Client: The target is a GIY-YIG domain-containing protein, possibly just one domain of it: MTACVYILASRPHGAIYIGCTADLRRRVAQHRAGAVKAHTRIYGIHTLVWFETHGDLAEARLRERRLKRWRRRWKDALIGEHNPHWQDITAFIPD

The starting minibinder is: PPDADISFPHIVEDENGKKYEFEIDLEGSLDPKDKDADLTVYYGDKEYDLKKLIGLDENEGFSEFLNNYSSHEEKIDEELLEIAKNQ

Folding the sequences together gives this model.
């Protein structure tokens, strides 16, 4: 039962959202459909720019909690390591 | 219940047009019954508790804060500008 930690962005180097899920495709679709209500300033964080697969949800939640303690510049470096232009990588989610 | 960790740059501008950049990190549960929220602001290497800066009601949880964010924006900007000017 794999799970993912993921990062969404509103634009390159813009607002980011970190979460974890057992079904990344469905969760990204929920964010894009506006299922998560937010203020106009935070709204629109839709582009999948980074994810990491883990063996189960407990591992993903542990990684997520560690990432949430990171300063923003370290999170940006994590994204940029393999996605320097912050492109949508939804097509790369494993089936 | 789903959690959220939202991080964004936030710029405040003084009366002379000088801009100051902050990093805002908002974390908590989207479950309205869960009152825990971790609202942090950074200015350079300095860290501030946003709840304390704006005097957020200790009973206002993360989901409620996000829904009311626009009503907090003016106070947030005022407090952040004060921080920047006192550097």
């Amino acid at each position: 039962m794999t799970a993912c930690v993921y990062i969404l962005a509103s634009r390159p180097h813009g607002a980011i959202y970190i979460g974890c899920t057992a079904d990344l495709r469905r969760r990204v679709a929920q964010h894009r459909a506006g299922a998560v209500k937010a203020h106009t300033r935070i709204y629109g964080i839709h582009t999948l720019v980074w994810f990491e697969t883990h063996g189960d949800l407990a591992e993903a939640r542990l990684r997520e909690r560690r990432l949430k303690r990171w300063r923003r510049r370290w999170k940006d470096a994590l994204i940029g390591e393999h996605n320097p232009h912050w492109q949508d990588i939804t097509a790369f989610i494993p089936d | 219940p789903p959690d959220a960790d939202i991080s964004f740059p936030h710029i405040v501008e003084d009366e002379n047009g000088k801009k100051y950049e902050f990093e805002i990190d908002l974390e908590g549960s989207l479950d309205p019954k869960d009152k825990d929220a971790d609202l942090t602001v950074y200015y350079g290497d300095k860290e501030y508790d946003l709840k304390k800066l704006i005097g957020l009601d200790e009973n206002e949880g993360f989901s409620e804060f996000l829904n009311n964010y626009s009503s907090h924006e003016e106070k947030i900007d005022e407090e952040l500008l004060e921080i920047a000017k006192n550097q």

Where is the site?

Consultant: It spans the target's strand from Ile16 to Ile18, nearby loops, and helical residues including Ile42, Lys68, Arg72, Lys75 and Asp76. The starting binder has no reliable placement on the target. All structures and binding effects here are computed, not measured.

Client: Take that binder as the parent, the best design so far. Is it true that mutating its isoleucine 6 to valine and tyrosine 69 to lysine leaves predicted binding unaffected?

Consultant: No, predicted binding drops. These mutations trim a first-strand side chain and put a charge in the second helix. Neither design docks convincingly, so contacts cannot say why.

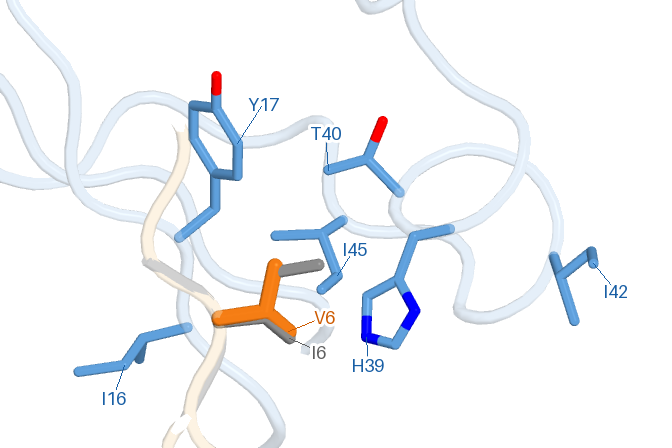
Isoleucine 6 to valine near target Tyr17 and Ile45, with the old side chain gray, the new one orange and target residues blue. Dashes in these pictures mark polar contacts in a single prediction; only those that persist from model to model count as bonds in the text.

Client: How do leucine 66 to glycine and glutamate 73 to aspartate change engagement?

Consultant: Predicted engagement is about unchanged. Both shorten second-helix side chains, and the placement stays uncertain. We keep the parent.

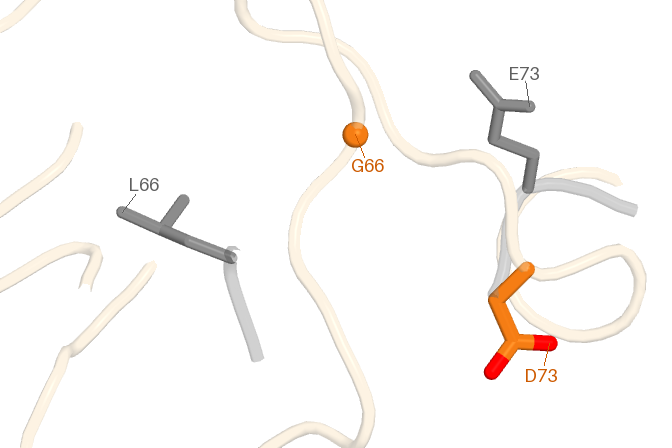
Leucine 66 to glycine and glutamate 73 to aspartate, with the old binder overlaid on the new pose and no target residue close enough to draw.

Client: Claim: glycine 44 to tyrosine with glutamate 73 to isoleucine makes a better binder. Agree?

Consultant: Disagree; it is predicted to bind worse. Adding hydrophobic bulk to a loop and the second helix yields no dependable interface.

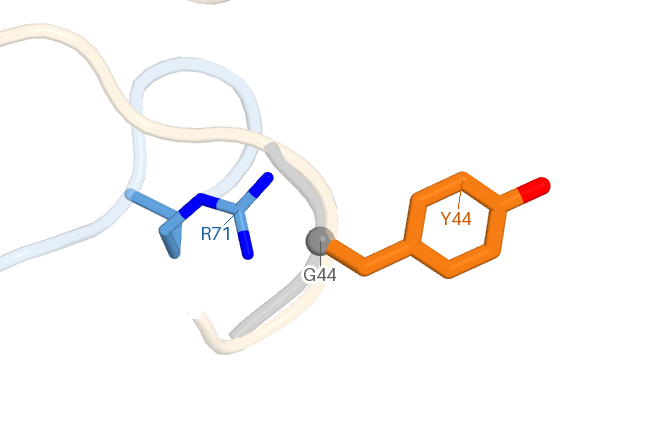
Glycine 44 to tyrosine near target Arg71, with the old binder overlaid on the new pose.

Client: Weaker or stronger with leucine 66 to arginine?

Consultant: Weaker, in the prediction. A charge replaces a hydrophobic helix residue, and docking remains unresolved.

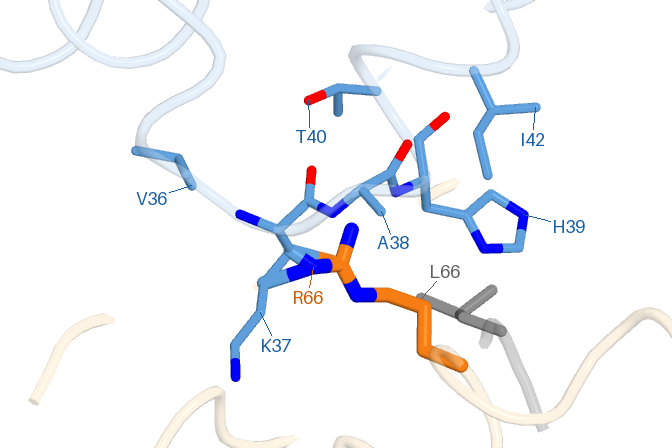
Leucine 66 to arginine near target Lys37, His39 and Ile42.

Client: Statement: tyrosine 69 to serine impairs recognition. True?

Consultant: True, predicted recognition suffers. The helix loses an aromatic ring, but I have no trustworthy contacts to interpret.

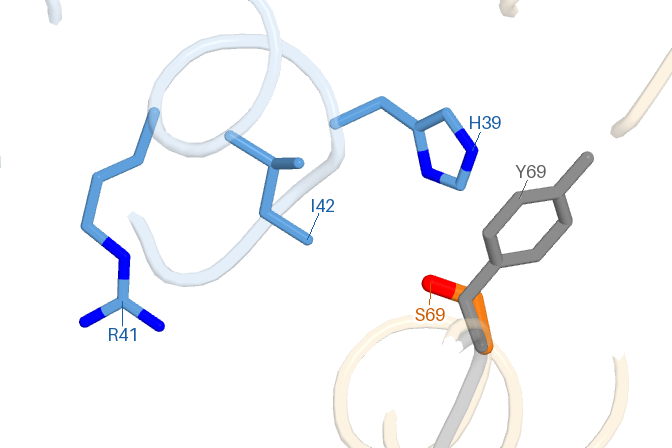
Tyrosine 69 to serine near target His39, Arg41 and Ile42.

Client: Do isoleucine 6 to leucine and serine 70 to phenylalanine leave binding unaffected?

Consultant: No, computed binding falls. Reshaping the strand residue while adding a ring to the helix leaves the binder unplaced.

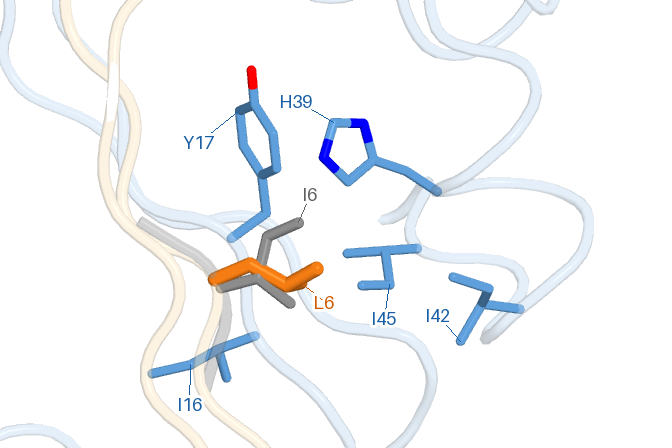
Isoleucine 6 to leucine near target Tyr17 and Ile45.

Client: What do glutamate 23 to glutamine and asparagine 67 to leucine do to engagement?

Consultant: They weaken it in the model. The second strand loses a charge and the second helix a polar group, again without a credible pose.

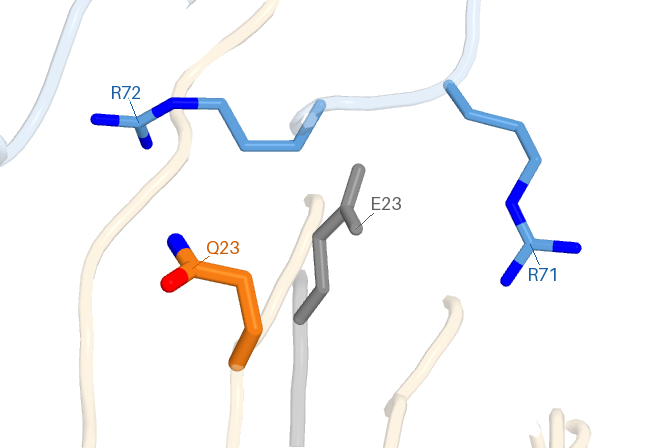
Glutamate 23 to glutamine near target Arg71 and Arg72.

Client: Claim: phenylalanine 8 to lysine with tyrosine 69 to asparagine beats the parent. Agree?

Consultant: Disagree; expected binding is worse. The first strand and second helix each lose a ring, with no settled interface to explain the decline.

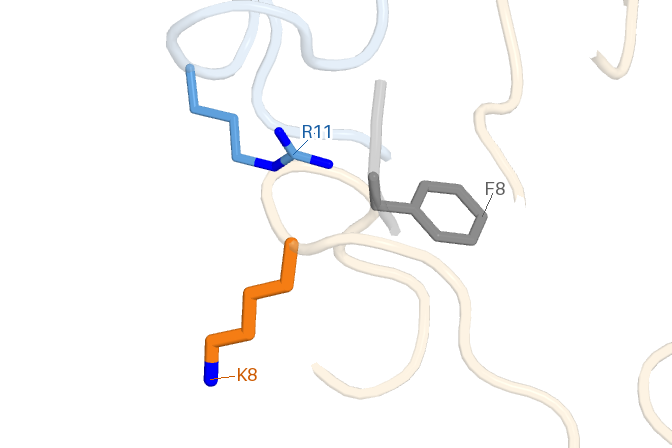
Phenylalanine 8 to lysine near target Arg11, with the old binder overlaid on the new pose.

Client: Weaker or stronger with tyrosine 42 to glutamate and tyrosine 69 to phenylalanine?

Consultant: Predicted weaker. The third strand trades a ring for an acid and the helix loses a hydroxyl. Placement is still doubtful, and the starting binder remains the parent.

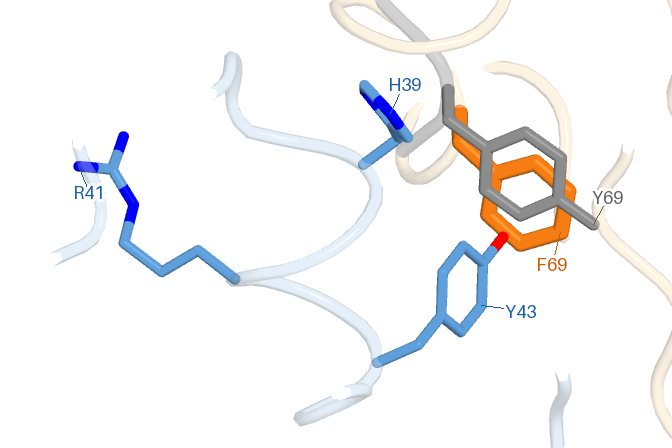
Tyrosine 69 to phenylalanine near target His39, Arg41 and Tyr43.

Client: Statement: aspartate 5 to tyrosine impairs recognition. True?

Consultant: Not true; predicted recognition improves, and a defined pose appears. Tyr5, in the binder's first strand, makes a backbone-to-backbone hydrogen bond with target Ile18. It also rests against target Ile18, Lys68 and Lys75, and hydrogen-bonds to Lys75. Lysines have long hydrocarbon stems beneath their charges, so this patch probably suits a ring better than a short acid. This design becomes the parent.

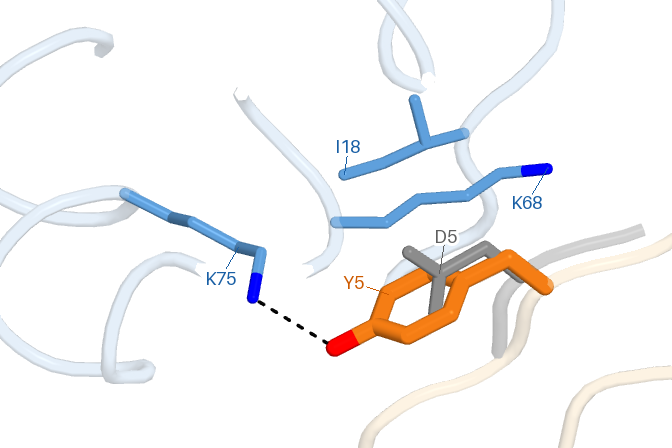
Aspartate 5 to tyrosine near target Ile18, Lys68 and Lys75.

Client: Is it true that tyrosine 5 to phenylalanine with lysine 33 to serine leaves binding unaffected?

Consultant: No, predicted binding rises. Phe5 keeps the backbone bond and the same packing partners but loses the hydrogen bond to target Lys75, suggesting that the hydroxyl is dispensable. Binder position 33, in a loop, has no lasting target contact either way. Neither mutation can take sole credit, and both go into the new parent.

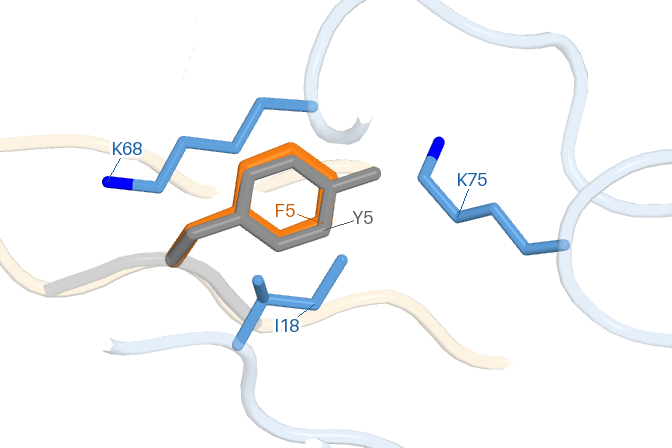
Tyrosine 5 to phenylalanine near target Ile18, Lys68 and Lys75.

Client: How does phenylalanine 5 to threonine change engagement?

Consultant: It weakens modelled engagement. Thr5 retains the backbone bond to target Ile18 and still touches Lys68, but no longer packs against Ile18 or Lys75. Threonine generally suits strands, yet seems too small to span this patch.

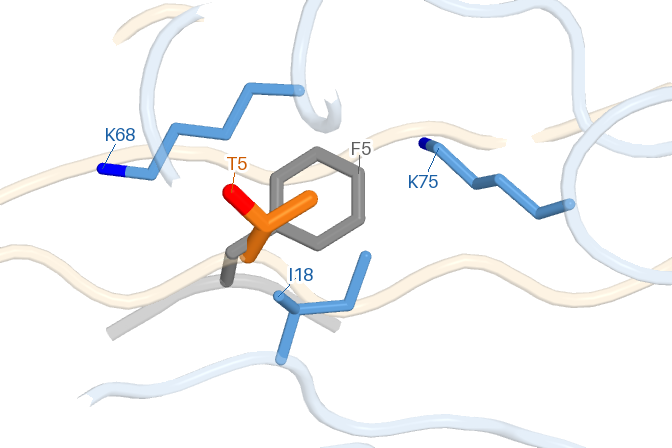
Phenylalanine 5 to threonine near target Ile18, Lys68 and Lys75.

Client: Claim: alanine 4 to tyrosine makes a better binder. Agree?

Consultant: Disagree; it is predicted to bind worse. Ala4, in the first strand, lies against target Tyr17. Tyr4 keeps that contact, reaches target His39 and Thr40, and hydrogen-bonds to His39. These gains don't explain the decline, though the larger ring may fit awkwardly.

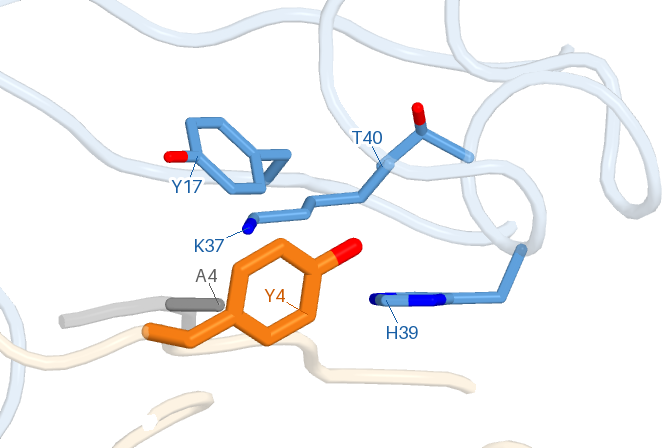
Alanine 4 to tyrosine near target Tyr17, His39 and Thr40.

Client: Weaker or stronger with proline 9 to tyrosine and serine 70 to alanine?

Consultant: Much stronger, by prediction. Pro9, in the first strand, touches target Gly14. Tyr9 instead lies against target Arg72 and hydrogen-bonds to Asp76. Tyrosine suits such a pair, offering a flat face to arginine and a hydroxyl to an acid. Binder position 70 has no persistent target contact before or after, so Tyr9 is the likelier cause, though it is not isolated. Both mutations enter the parent.

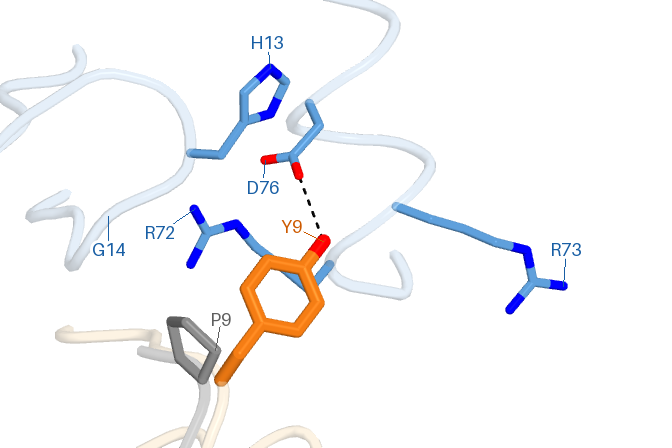
Proline 9 to tyrosine near target Gly14, Arg72 and Asp76.

Client: Statement: alanine 4 to serine with aspartate 25 to glutamate impairs recognition. True?

Consultant: True, predicted recognition is impaired. Ser4 still lies against target Tyr17. In the second strand, Asp25 only grazes target Lys68 and Lys75, while the longer Glu25 forms a salt bridge with Lys75. Exposed salt bridges often contribute little, but the contacts reveal neither why the design declines nor which mutation is responsible.

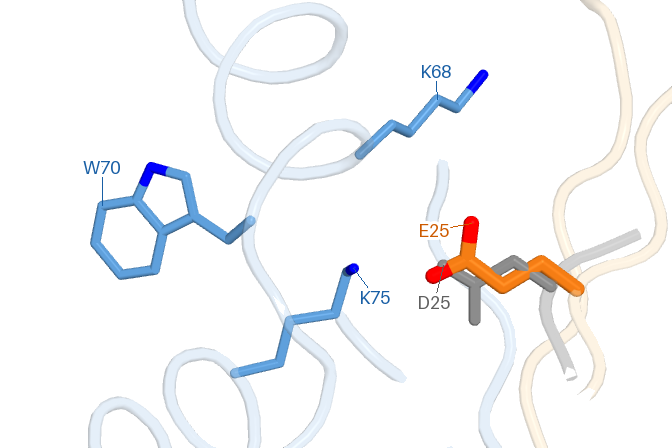
Aspartate 25 to glutamate near target Lys68 and Lys75.

Client: Do phenylalanine 5 to aspartate and leucine 26 to tyrosine leave binding unaffected?

Consultant: No, predicted binding drops sharply. Asp5 touches only target Lys68, losing the backbone bond to Ile18 and the packing against Ile18 and Lys75. Binder Ala4 also leaves target Tyr17, and binder Glu27 loses its salt bridge to Lys68. Position 26, in the second strand, makes no stable target contact either way. Losing the ring is the likely cause, as the threonine design suggests, although Tyr26 may contribute.

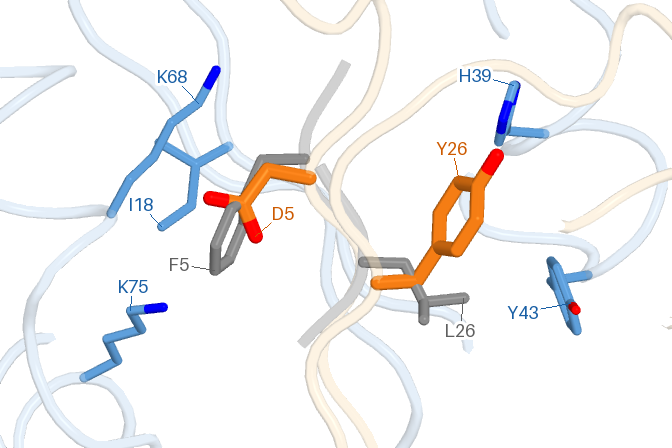
Phenylalanine 5 to aspartate and leucine 26 to tyrosine, with target Ile18, Lys68 and Lys75.

Client: How do isoleucine 6 to leucine and tyrosine 9 to serine change engagement?

Consultant: They greatly weaken predicted engagement, and the pose moves. Leu6 meets target Tyr17 and His39, whereas Ile6 rests on Ile45. Ser9 holds no target contact, giving up Arg72 and Asp76. Target Arg71 also loses its salt bridge with binder Glu23 and its packing with binder Tyr42. Either mutation could be unseating the binder.

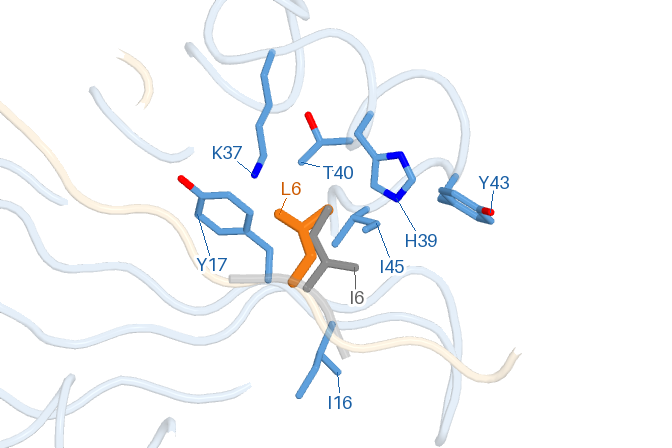
Isoleucine 6 to leucine near target Tyr17, His39 and Ile45.

Client: Claim: isoleucine 6 to alanine improves on the parent. Agree?

Consultant: Disagree; computed binding is far worse. Ala6 touches target Ile42 instead of Ile45. Binder Phe5 loses its backbone bond to target Ile18, and binder Ala4 its contact with Tyr17. New contacts do not compensate: binder Asp3 with target Tyr17, binder Asp25 with target Lys75, and binder Tyr69 with target Arg41. Isoleucine's branched, strand-favoring side chain probably helps keep the two strands aligned.

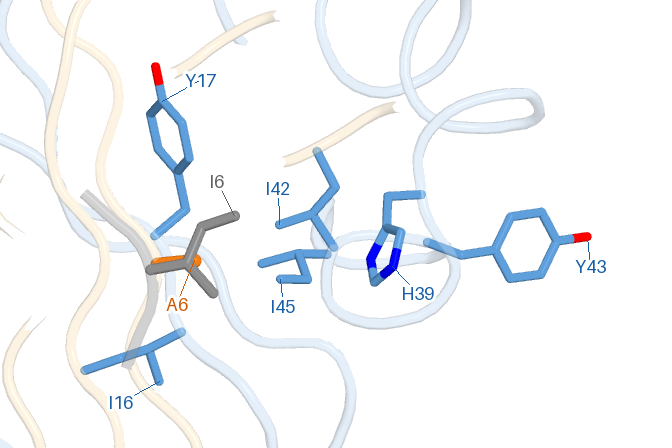
Isoleucine 6 to alanine near target Tyr17, Ile42 and Ile45.

Client: Weaker or stronger with phenylalanine 8 to tyrosine and glutamate 27 to aspartate?

Consultant: Neither; predicted binding is about equal. Tyr8 keeps the first strand's contact with target Ala15 and adds Ile42, while Asp27 preserves the second strand's salt bridge to target Lys68. Both conserve the original chemistry, and the parent stays.

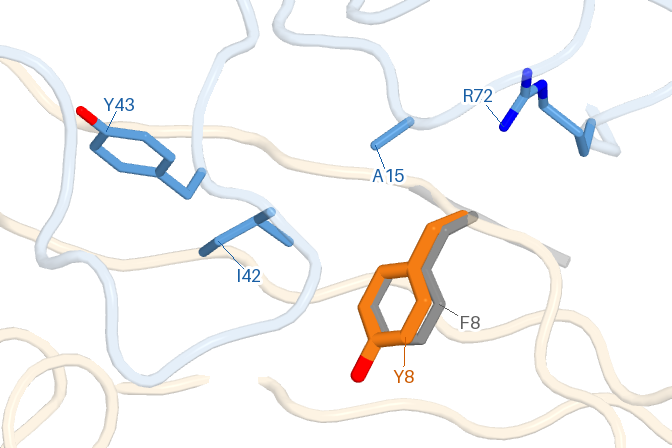
Phenylalanine 8 to tyrosine near target Ala15 and Ile42.

Client: Which design is best overall?

Consultant: The one carrying aspartate 5 to phenylalanine, proline 9 to tyrosine, lysine 33 to serine and serine 70 to alanine. It has a confidently modelled interface and is predicted to bind far better than the start: PPDAFISFYHIVEDENGKKYEFEIDLEGSLDPSDKDADLTVYYGDKEYDLKKLIGLDENEGFSEFLNNYASHEEKIDEELLEIAKNQ

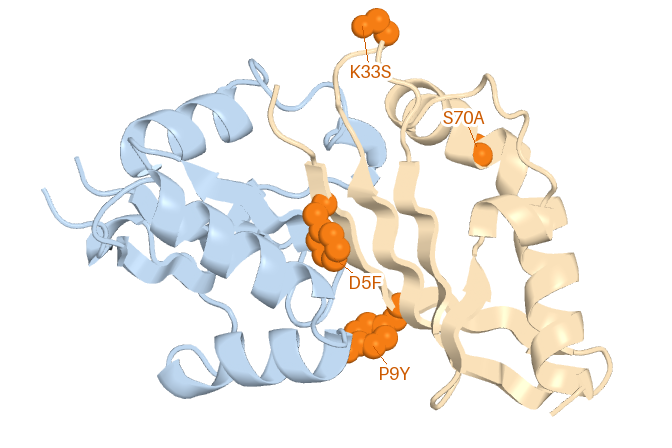
The whole final complex, with the target pale blue, the binder pale orange and side chains that differ from the start as orange spheres.

Client: What does this target want from a binder?

Consultant: The predictions favor a strand paired with the target's own, with backbone bonds from binder Phe5 to target Ile18 and binder Ser7 to target Ile16. Along it, they favor an aromatic ring at position 5 over target Ile18, Lys68 and Lys75, isoleucine at 6 against Ile45, and probably tyrosine at 9 for Arg72 and Asp76. Alanine at 4 and a ring at 8 cover target Tyr17 and Ala15.

Around that strand, binder acids at 23 and 27 pair with target Arg71 and Lys68, and binder Tyr42 and Gly44 also meet Arg71, though no design isolates their value. The predictions argue against small or acidic residues at 5, alanine at 6, tyrosine at 4, and gaining peripheral contacts at the cost of strand pairing.